# Interface mutations in a minibinder against TsaE

A loop phenylalanine, followed closely by an arginine and a glutamate, marks the site addressed here on the tRNA threonylcarbamoyladenosine biosynthesis protein TsaE from a Flavobacteriaceae bacterium. The binder is a helical minibinder of 91 residues.

Target sequence: MEFEYDLNNIEKASELVLKSSKSNILLFSGVIGAGKTTLIKQLCKNLGVIDTVNSPTYNLINEYITKESTVFHMDLFRIEKIEEINNLGLLDYLASKNKVIIEWPEIIIDQLNQNYSHITIDYIGDDKRKITIKNR

Starting binder: MPSPRDRRELVEEIRELAREAMEAEEPEDRLQRIREVAEEYEAGGDDSYHELRHLVLAYRYARREGDEEWAESQKRAAERFIEEARRRARQ

Computed backbone of the complex, before any changes:
């Protein structure tokens, strides 16, 4: 599935991402400046998160509580070796029924035994982005 | 601190390592070498080479999944990253 969005319709884009993603494991790929964190902030808002949503650079993982569930938000940008993932037990978060949002997922993709939804964001100029969603 | 010519040589090594990592059976050794060269180039400063590593891994994943359009997009993004590093090495 593919569609375009800009900041004027980012809430509708977020709703479409959530409806089109068939897994609780959401993988976000895109270059620096593509708008991953901005969209993830809107996704969390649509899920009922009221906490401040930022990339979890130092702790690797943030936990956000909603009325109905927990949202885990990971940023793997600085992870260099798969052994770091295993040593930190990050794969254990994937076994839950909670939503898990992962920025920079490329190092772990081969380790996933579960189904996941892969969201790719491309900047296409004029403040527009293109989203591609593939359920695996 | 390396001279501008030394920086160009370091960036050219990064470019070749990235190309090799995109095609290698196991990319980890080349990705680790990229980190080492980038640290020498930047004198232990900015960690911008993390993006290059993720672009290489994204290219490999896209190729494995048969997503040729996305693979080409990630390859071009890696090439743009390296070209920007080359421009900085001239300064």
């Amino acid at each position: 599935m593919e569609f375009e969005y800009d900041l004027n319709n980012i809430e509708k884009a977020s709703e479409l991402v959530l409806k089109s993603s068939k897994s609780n494991i959401l993988l976000f790929s895109g270059v620096i400046g593509a708008g991953k964190t901005t969209l993830i902030k809107q996704l969390c808002k649509n899920l009922g998160v009221i906490d401040t949503v930022n990339s979890p650079t130092y702790n690797l993982i943030n936990e956000y509580i909603t009325k109905e569930s927990t949202v885990f938000h990971m940023d793997l940008f600085r992870i260099e070796k798969i052994e770091e993932i295993n040593n930190l037990g990050l794969l254990d978060y994937l076994a839950s029924k909670n939503k898990v949002i992962i920025e920079w997922p490329e190092i772990i993709i081969d380790q996933l035994n579960q189904n996941y939804s892969h969201i790719t964001i491309d900047y296409i100029g004029d403040d527009k982005r293109k989203i591609t969603i593939k359920n695996r | 601190m390396p001279s501008p010519r030394d920086r160009r040589e370091l960036v050219e090594e990064i470019r070749e390592l990235a190309r090799e990592a995109m095609e290698a059976e196991e990319p980890e050794d080349r990705l680790q070498r990229i980190r080492e060269v980038a640290e020498e180039y930047e004198a232990g400063g900015d960690d911008s080479y993390h993006e290059l590593r993720h672009l290489v891994l994204a290219y490999r994943y896209a190729r494995r999944e048969g997503d040729e359009e996305w693979a080409e997009s990630q390859k071009r993004a890696a090439e743009r990253f390296i070209e920007e590093a080359r421009r900085r090495a001239r300064q």

All structures and effects are computed rather than measured, with each effect drawn from a comparison of predicted interfaces.

Binder helix 3 initially runs from that phenylalanine, target Phe77, past Trp104 and Glu106 to Ile109 and Asp110. Helix 2 reaches target Glu80, and helix 4 lies against the target's strands. Each mutant alters the incumbent, the best binder so far.

## 1. E51D, S73R and R80F

For E51D, S73R and R80F, predicted binding is much lower. In the incumbent, Glu51 rests against target Val31, Ile32 and Trp104 and hydrogen-bonds to the Ile32 backbone, while binder Ser73 and Arg80 make little or no contact. Aspartate may be too short for that bond, but the mutant cannot be placed reliably, so its contacts are unknown.

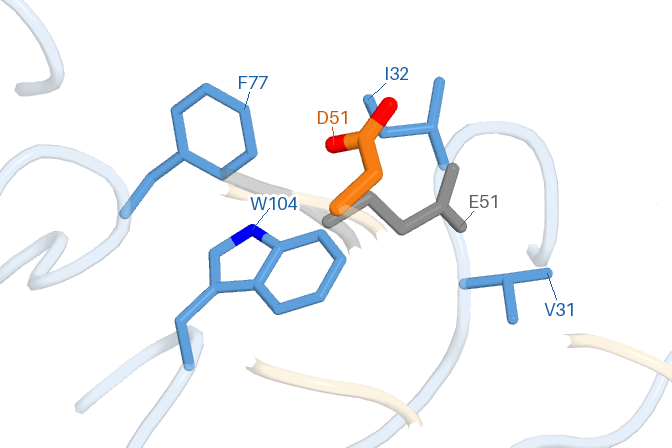
Binder E51D, with the old side chain in gray, the new in orange, and target Val31, Ile32, Phe77 and Trp104 in blue. In every panel, a dashed line is a polar contact in that particular model; the text goes by what most predictions agree on, which may be fewer bonds.

## 2. R35H, H50Y and E51F

The predicted effect of R35H, H50Y and E51F on binding is negative. Binder His35 and Tyr50 hydrogen-bond to target Glu80, but the salt bridge from Arg35 is gone. Binder Phe51 adds contact with target Phe77, yet its ring cannot bond to the Ile32 backbone. Either polar loss may outweigh the gains.

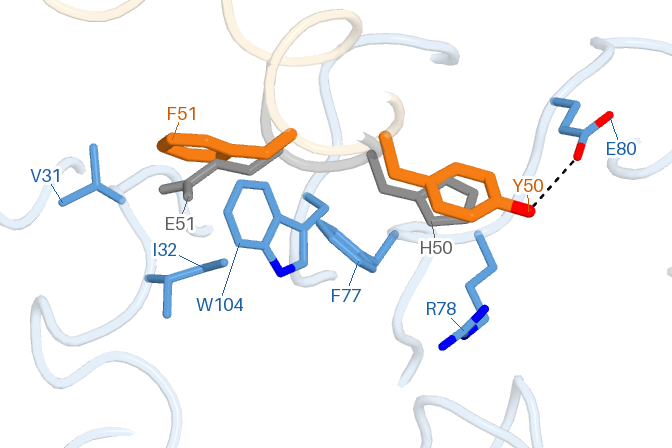
Binder E51F and H50Y near target Ile32, Phe77, Glu80 and Trp104.

## 3. D47P and Y61R

If tested, the mutant with D47P and Y61R is expected to come out ahead of the incumbent. Like the tyrosine, binder Arg61 touches target Ile109 and hydrogen-bonds to Tyr116, but it trades contact with His118 for a salt bridge to Asp110. Binder Pro47 gives up the salt bridge to target Arg78 and only grazes Phe77.

The new charge pair plausibly explains the gain, although proline could also suit the beginning of helix 3. Both mutations are carried forward.

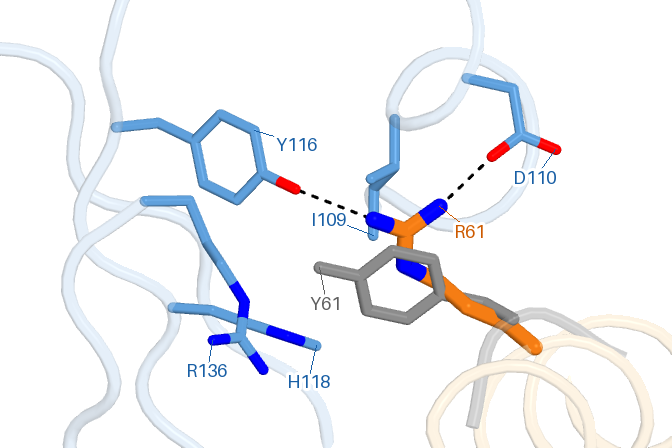
Binder Y61R with target Ile109, Asp110, Tyr116 and His118.

## 4. R35M, L57V and E69N

Our model estimates that R35M, L57V and E69N greatly diminish binding. The neutral replacements cannot keep the salt bridges from binder Arg35 to target Glu80 and from binder Glu69 to target Lys130. Valine also has less reach than binder Leu57, which lies against target Glu106. No dependable complex emerges to distinguish these explanations.

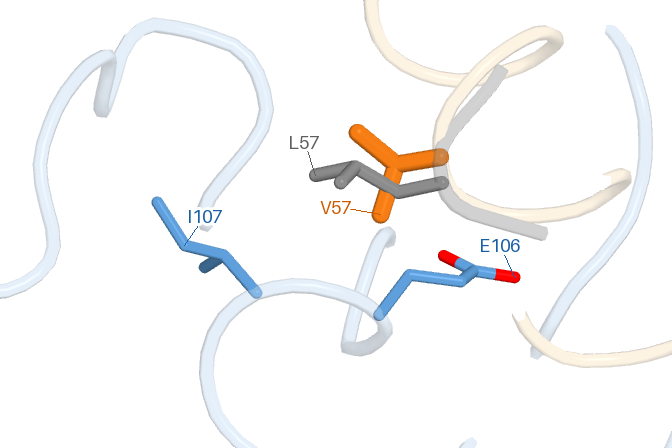
Binder L57V beside target Glu106 and Ile107.

## 5. E51D and A77N

With E51D and A77N, predicted affinity worsens sharply. The binder's position becomes uncertain. Its Ala77 only brushes target Val31 in the incumbent, whereas its Glu51 bonds to the backbone of target Ile32. The shortened acid, shared with mutant 1, is the likelier cause.

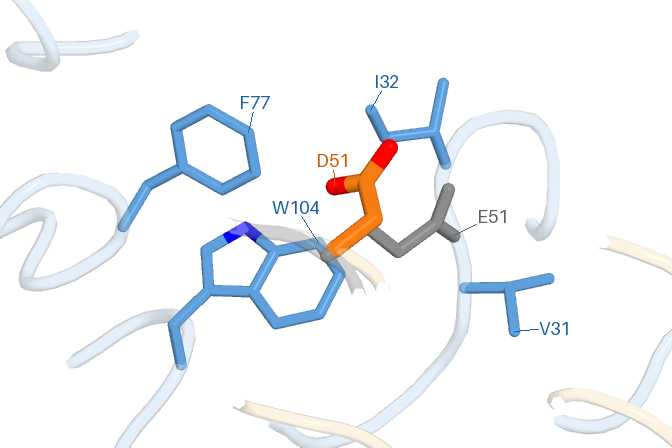
Binder E51D among target Val31, Ile32, Phe77 and Trp104.

## 6. E51I, R61A and E69K

For E51I, R61A and E69K, computed binding is far lower. Binder Ile51 has no side-chain acceptor for target Ile32, binder Ala61 cannot pair with target Asp110, and binder Lys69 reverses the charge facing target Lys130. Any of these could contribute, and the prediction settles on no trustworthy arrangement.

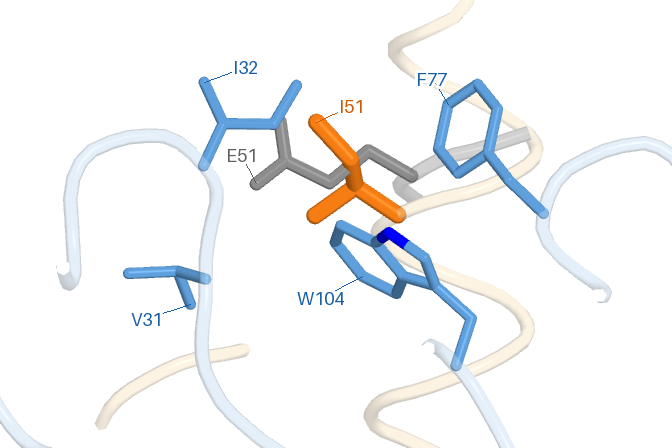
Binder E51I with target Val31, Ile32, Phe77 and Trp104.

## 7. R35K, R53E and A58F

The modelled effect of R35K, R53E and A58F on binding is strongly negative. Binder Arg35 and Arg53 both engage target Glu80 in the incumbent. Lysine keeps the charge at 35, but glutamate at 53 may repel that acid. Phenylalanine may also be too large where binder Ala58 meets target Glu106. Without a reliable placement, both readings are tentative.

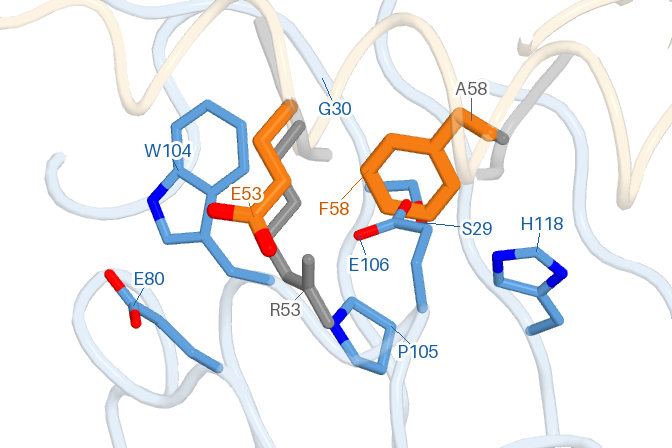
Binder R53E and A58F, laid onto the earlier design's pose, near target Glu80, Trp104, Pro105 and Glu106.

## 8. P47L, E51V and W70I

A test of P47L, E51V and W70I is predicted to place the mutant behind the incumbent. Binder Leu47 gains fuller contact with target Phe77, but binder Val51 loses the backbone bond to target Ile32. Binder Ile70 meets target Thr132 and Lys134, whereas the tryptophan covers Ser29, Thr120 and Asp122.

Elsewhere, binder Arg76 gains a salt bridge to target Asp122, while binder His54 and Arg61 lose hydrogen bonds to target Leu76 and Tyr116, respectively. The new contacts apparently do not compensate.

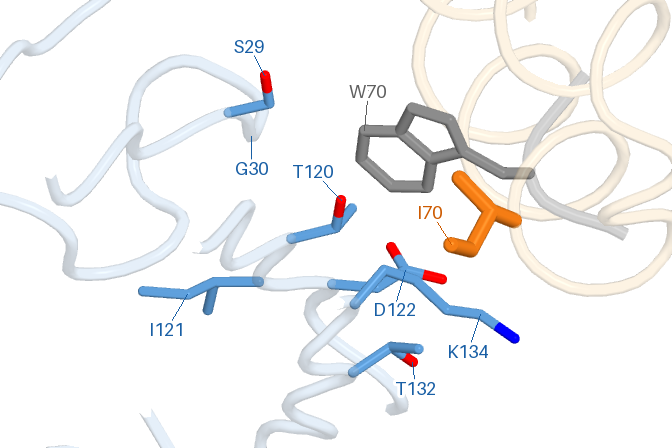
Binder W70I with target Ser29, Thr120, Asp122, Thr132 and Lys134.

## 9. R35K, L57I and S73G

Our model estimates that R35K, L57I and S73G weaken binding severely. Binder Lys35 still pairs with target Glu80, and binder Ile57 still touches target Glu106. However, hydrogen bonds disappear between binder position 73 and target Asp122, and between binder His54 and target Glu106. Glycine and the β-branched isoleucine may also weaken their helices, since the contacts alone hardly explain so large a drop.

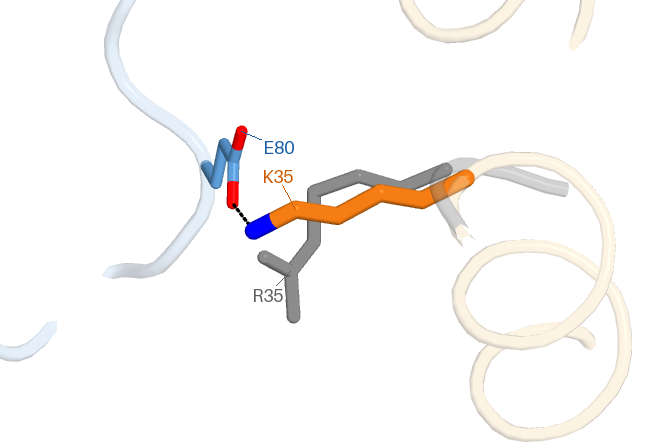
Binder R35K opposite target Glu80.

## 10. P47D and E51D

With P47D and E51D, computed affinity falls steeply. No well-defined complex is obtained. P47D merely restores a residue that the starting interface accommodates, so suspicion again falls on E51D and its shorter reach toward target Ile32.

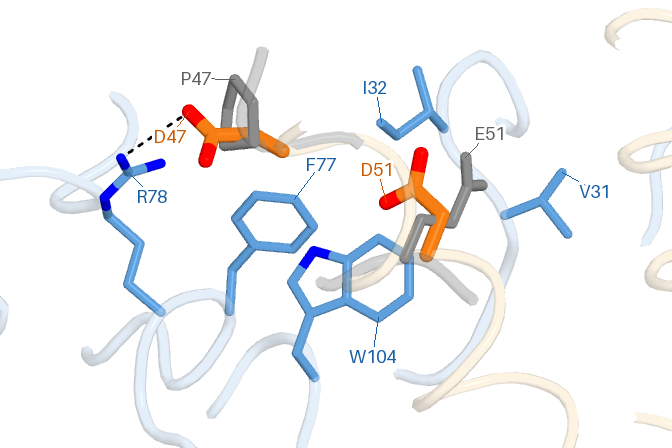
Binder E51D and P47D near target Ile32, Phe77, Arg78 and Trp104.

## 11. P47D, H50L and R61W

For P47D, H50L and R61W, predicted binding is higher. Binder Asp47 recovers the salt bridge to target Arg78. Binder Leu50 stays against target Phe77, Arg78 and Glu80, though without the histidine's bond to the Phe77 backbone. Binder Trp61 gives up the arginine's polar interactions and spreads across target Leu27, Pro105, Glu106, Ile109, Tyr116 and His118.

Binder Leu57 also regains target Ile107, and binder Trp70 shifts to target His118. A broad ring covering a largely nonpolar patch is a plausible source of the gain, but its share is not isolated. All three mutations enter the incumbent.

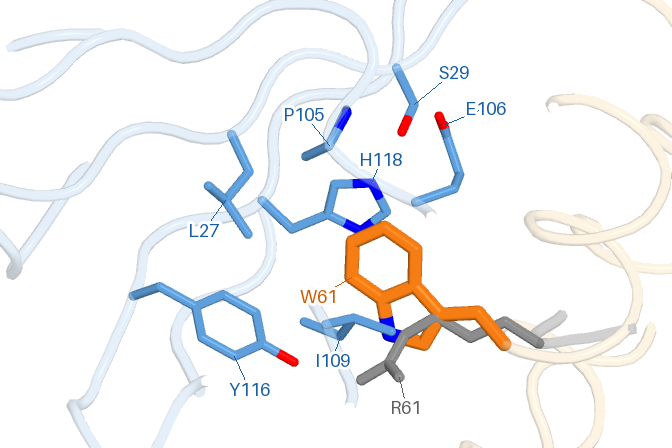
Binder R61W among target Leu27, Pro105, Glu106, Ile109, Tyr116 and His118.

## 12. L50F, E65D and A77N

The computed effect of L50F, E65D and A77N on binding is positive. Binder Phe50 meets the same residues as the leucine, perhaps fitting target Phe77 better with its flat ring. Binder Asn77 makes firmer contact with target Val31, while binder Asp65 loses the salt bridge to target Arg136.

The three are carried forward together, with no separate credit. That A77N is tolerated here further implicates E51D in mutant 5.

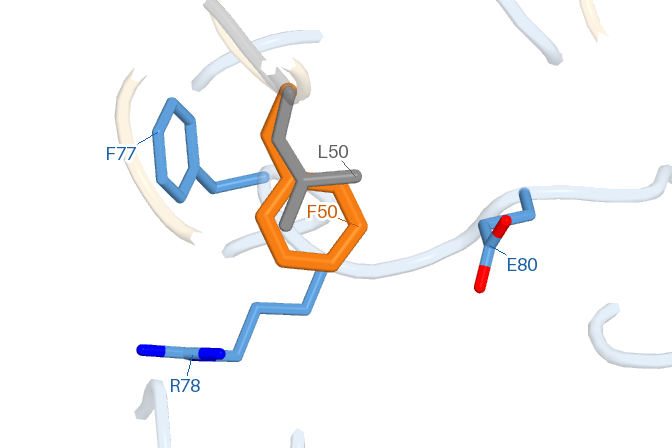
Binder L50F beside target Phe77, Arg78 and Glu80.

## 13. I14M, I34M and S73R

If tested, the mutant with I14M, I34M and S73R is expected to come out about level with the incumbent. Neither methionine position engages the target. Binder Arg73 forms a salt bridge with target Asp122, which the serine only skims, but also approaches target Lys130. Attraction and repulsion may cancel, and the incumbent is retained.

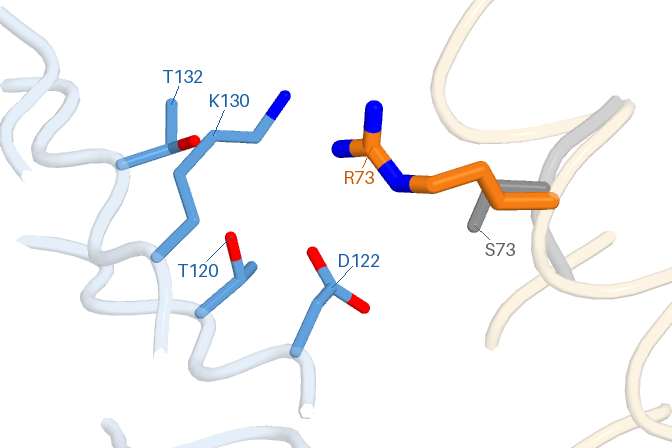
Binder S73R with target Thr120, Asp122, Lys130 and Thr132.

## 14. V11R, E51D and R80F

Our model estimates that V11R, E51D and R80F reduce binding greatly. Binder Asp51 still touches target Ile32 and Phe77 but loses the backbone bond and the Trp104 contact, supporting the idea that it is too short. Binder His54 also loses its bond to the backbone of target Leu76. Binder positions 11 and 80 remain outside the interface, although effects on the fold cannot be excluded.

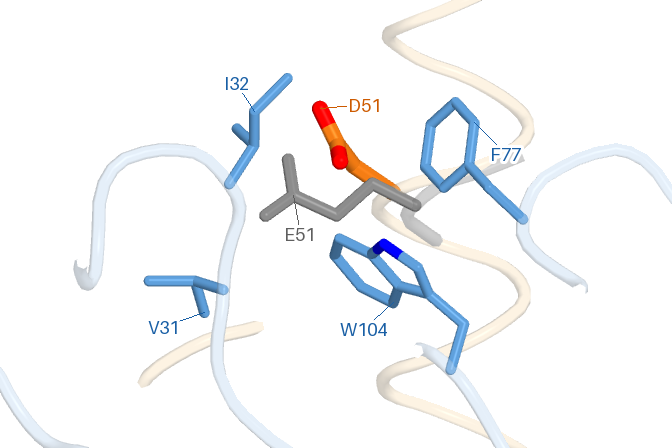
Binder E51D near target Val31, Ile32, Phe77 and Trp104.

## 15. E25P, F50H and S73R

With E25P, F50H and S73R, predicted affinity is roughly maintained. Binder Pro25 lies in a loop with no steady target contact, and binder His50 keeps the phenylalanine's neighbours, suggesting that either ring can serve. Binder Arg73 again sits near both Asp122 and Lys130 of the target. None of these mutations is kept.

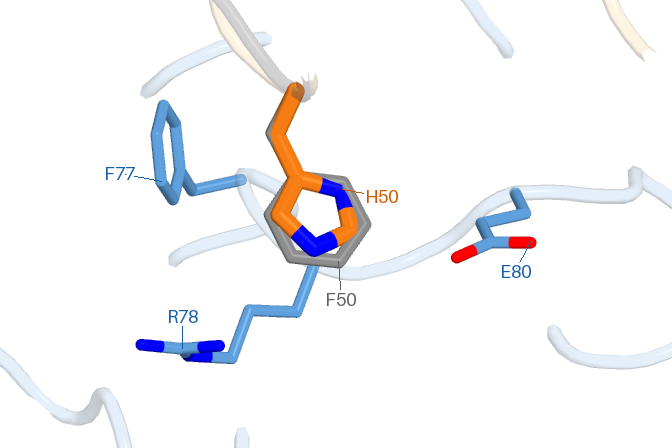
Binder F50H with target Phe77, Arg78 and Glu80.

## 16. F50H, W70E and S73R

For F50H, W70E and S73R, modelled binding is much lower. Binder His50 and Arg73 behave much as in mutant 15, which points to W70E. Binder Trp70 lies against target His118, whereas the glutamate scarcely reaches target Thr120 and Lys134. Loss of the large aromatic surface probably accounts for the drop.

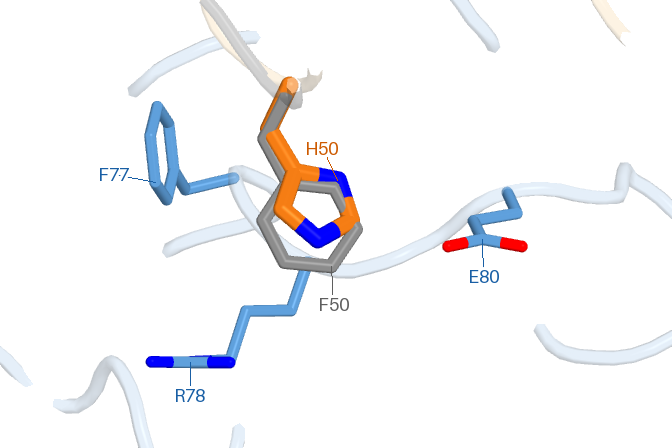
Binder F50H beside target Phe77, Arg78 and Glu80.

## The resulting design and the target's preferences

Mutant 12 is the best design overall, with predicted binding far better than at the start. Its net mutations are H50F, Y61W, E65D and A77N.

Final binder: MPSPRDRRELVEEIRELAREAMEAEEPEDRLQRIREVAEEYEAGGDDSYFELRHLVLAYRWARRDGDEEWAESQKRNAERFIEEARRRARQ

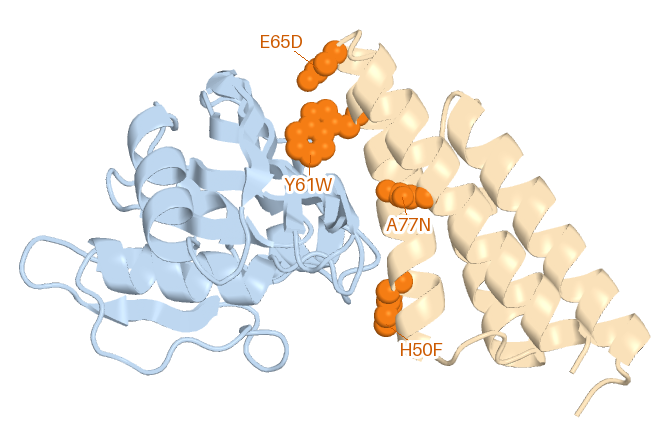
The final complex, with the target in pale blue, the binder in pale orange and side chains that differ from the start as orange spheres.

The predictions favor an interface carried by binder helix 3. Glutamate at 51 appears to have both the length and the acceptor needed for the backbone of target Ile32. Binder His54, never mutated, bonds to target Glu106 and the backbones of Leu76 and Phe77. Binder position 50 accepts phenylalanine or histidine against target Phe77, and the best designs put tryptophan at 61, over the patch around target Ile109 and Tyr116. On helix 4, tryptophan is favored at 70.

Complementary charges surround this core: binder Arg35, Asp47 and Arg64 pair with target Glu80, Arg78 and Asp110, respectively, and binder Asp67 with target Lys134 and Arg136. The salt bridge from binder position 65 appears dispensable, and adding one at 73 brings no evident gain.

The predictions argue most clearly against a shorter or nonpolar side chain at binder position 51 and against replacing Trp70 with glutamate. More tentatively, because the mutations come in groups, they disfavor an uncharged residue at 35, an acid at 53, β-branching at 57 or 70, bulk at 58 and glycine at 73.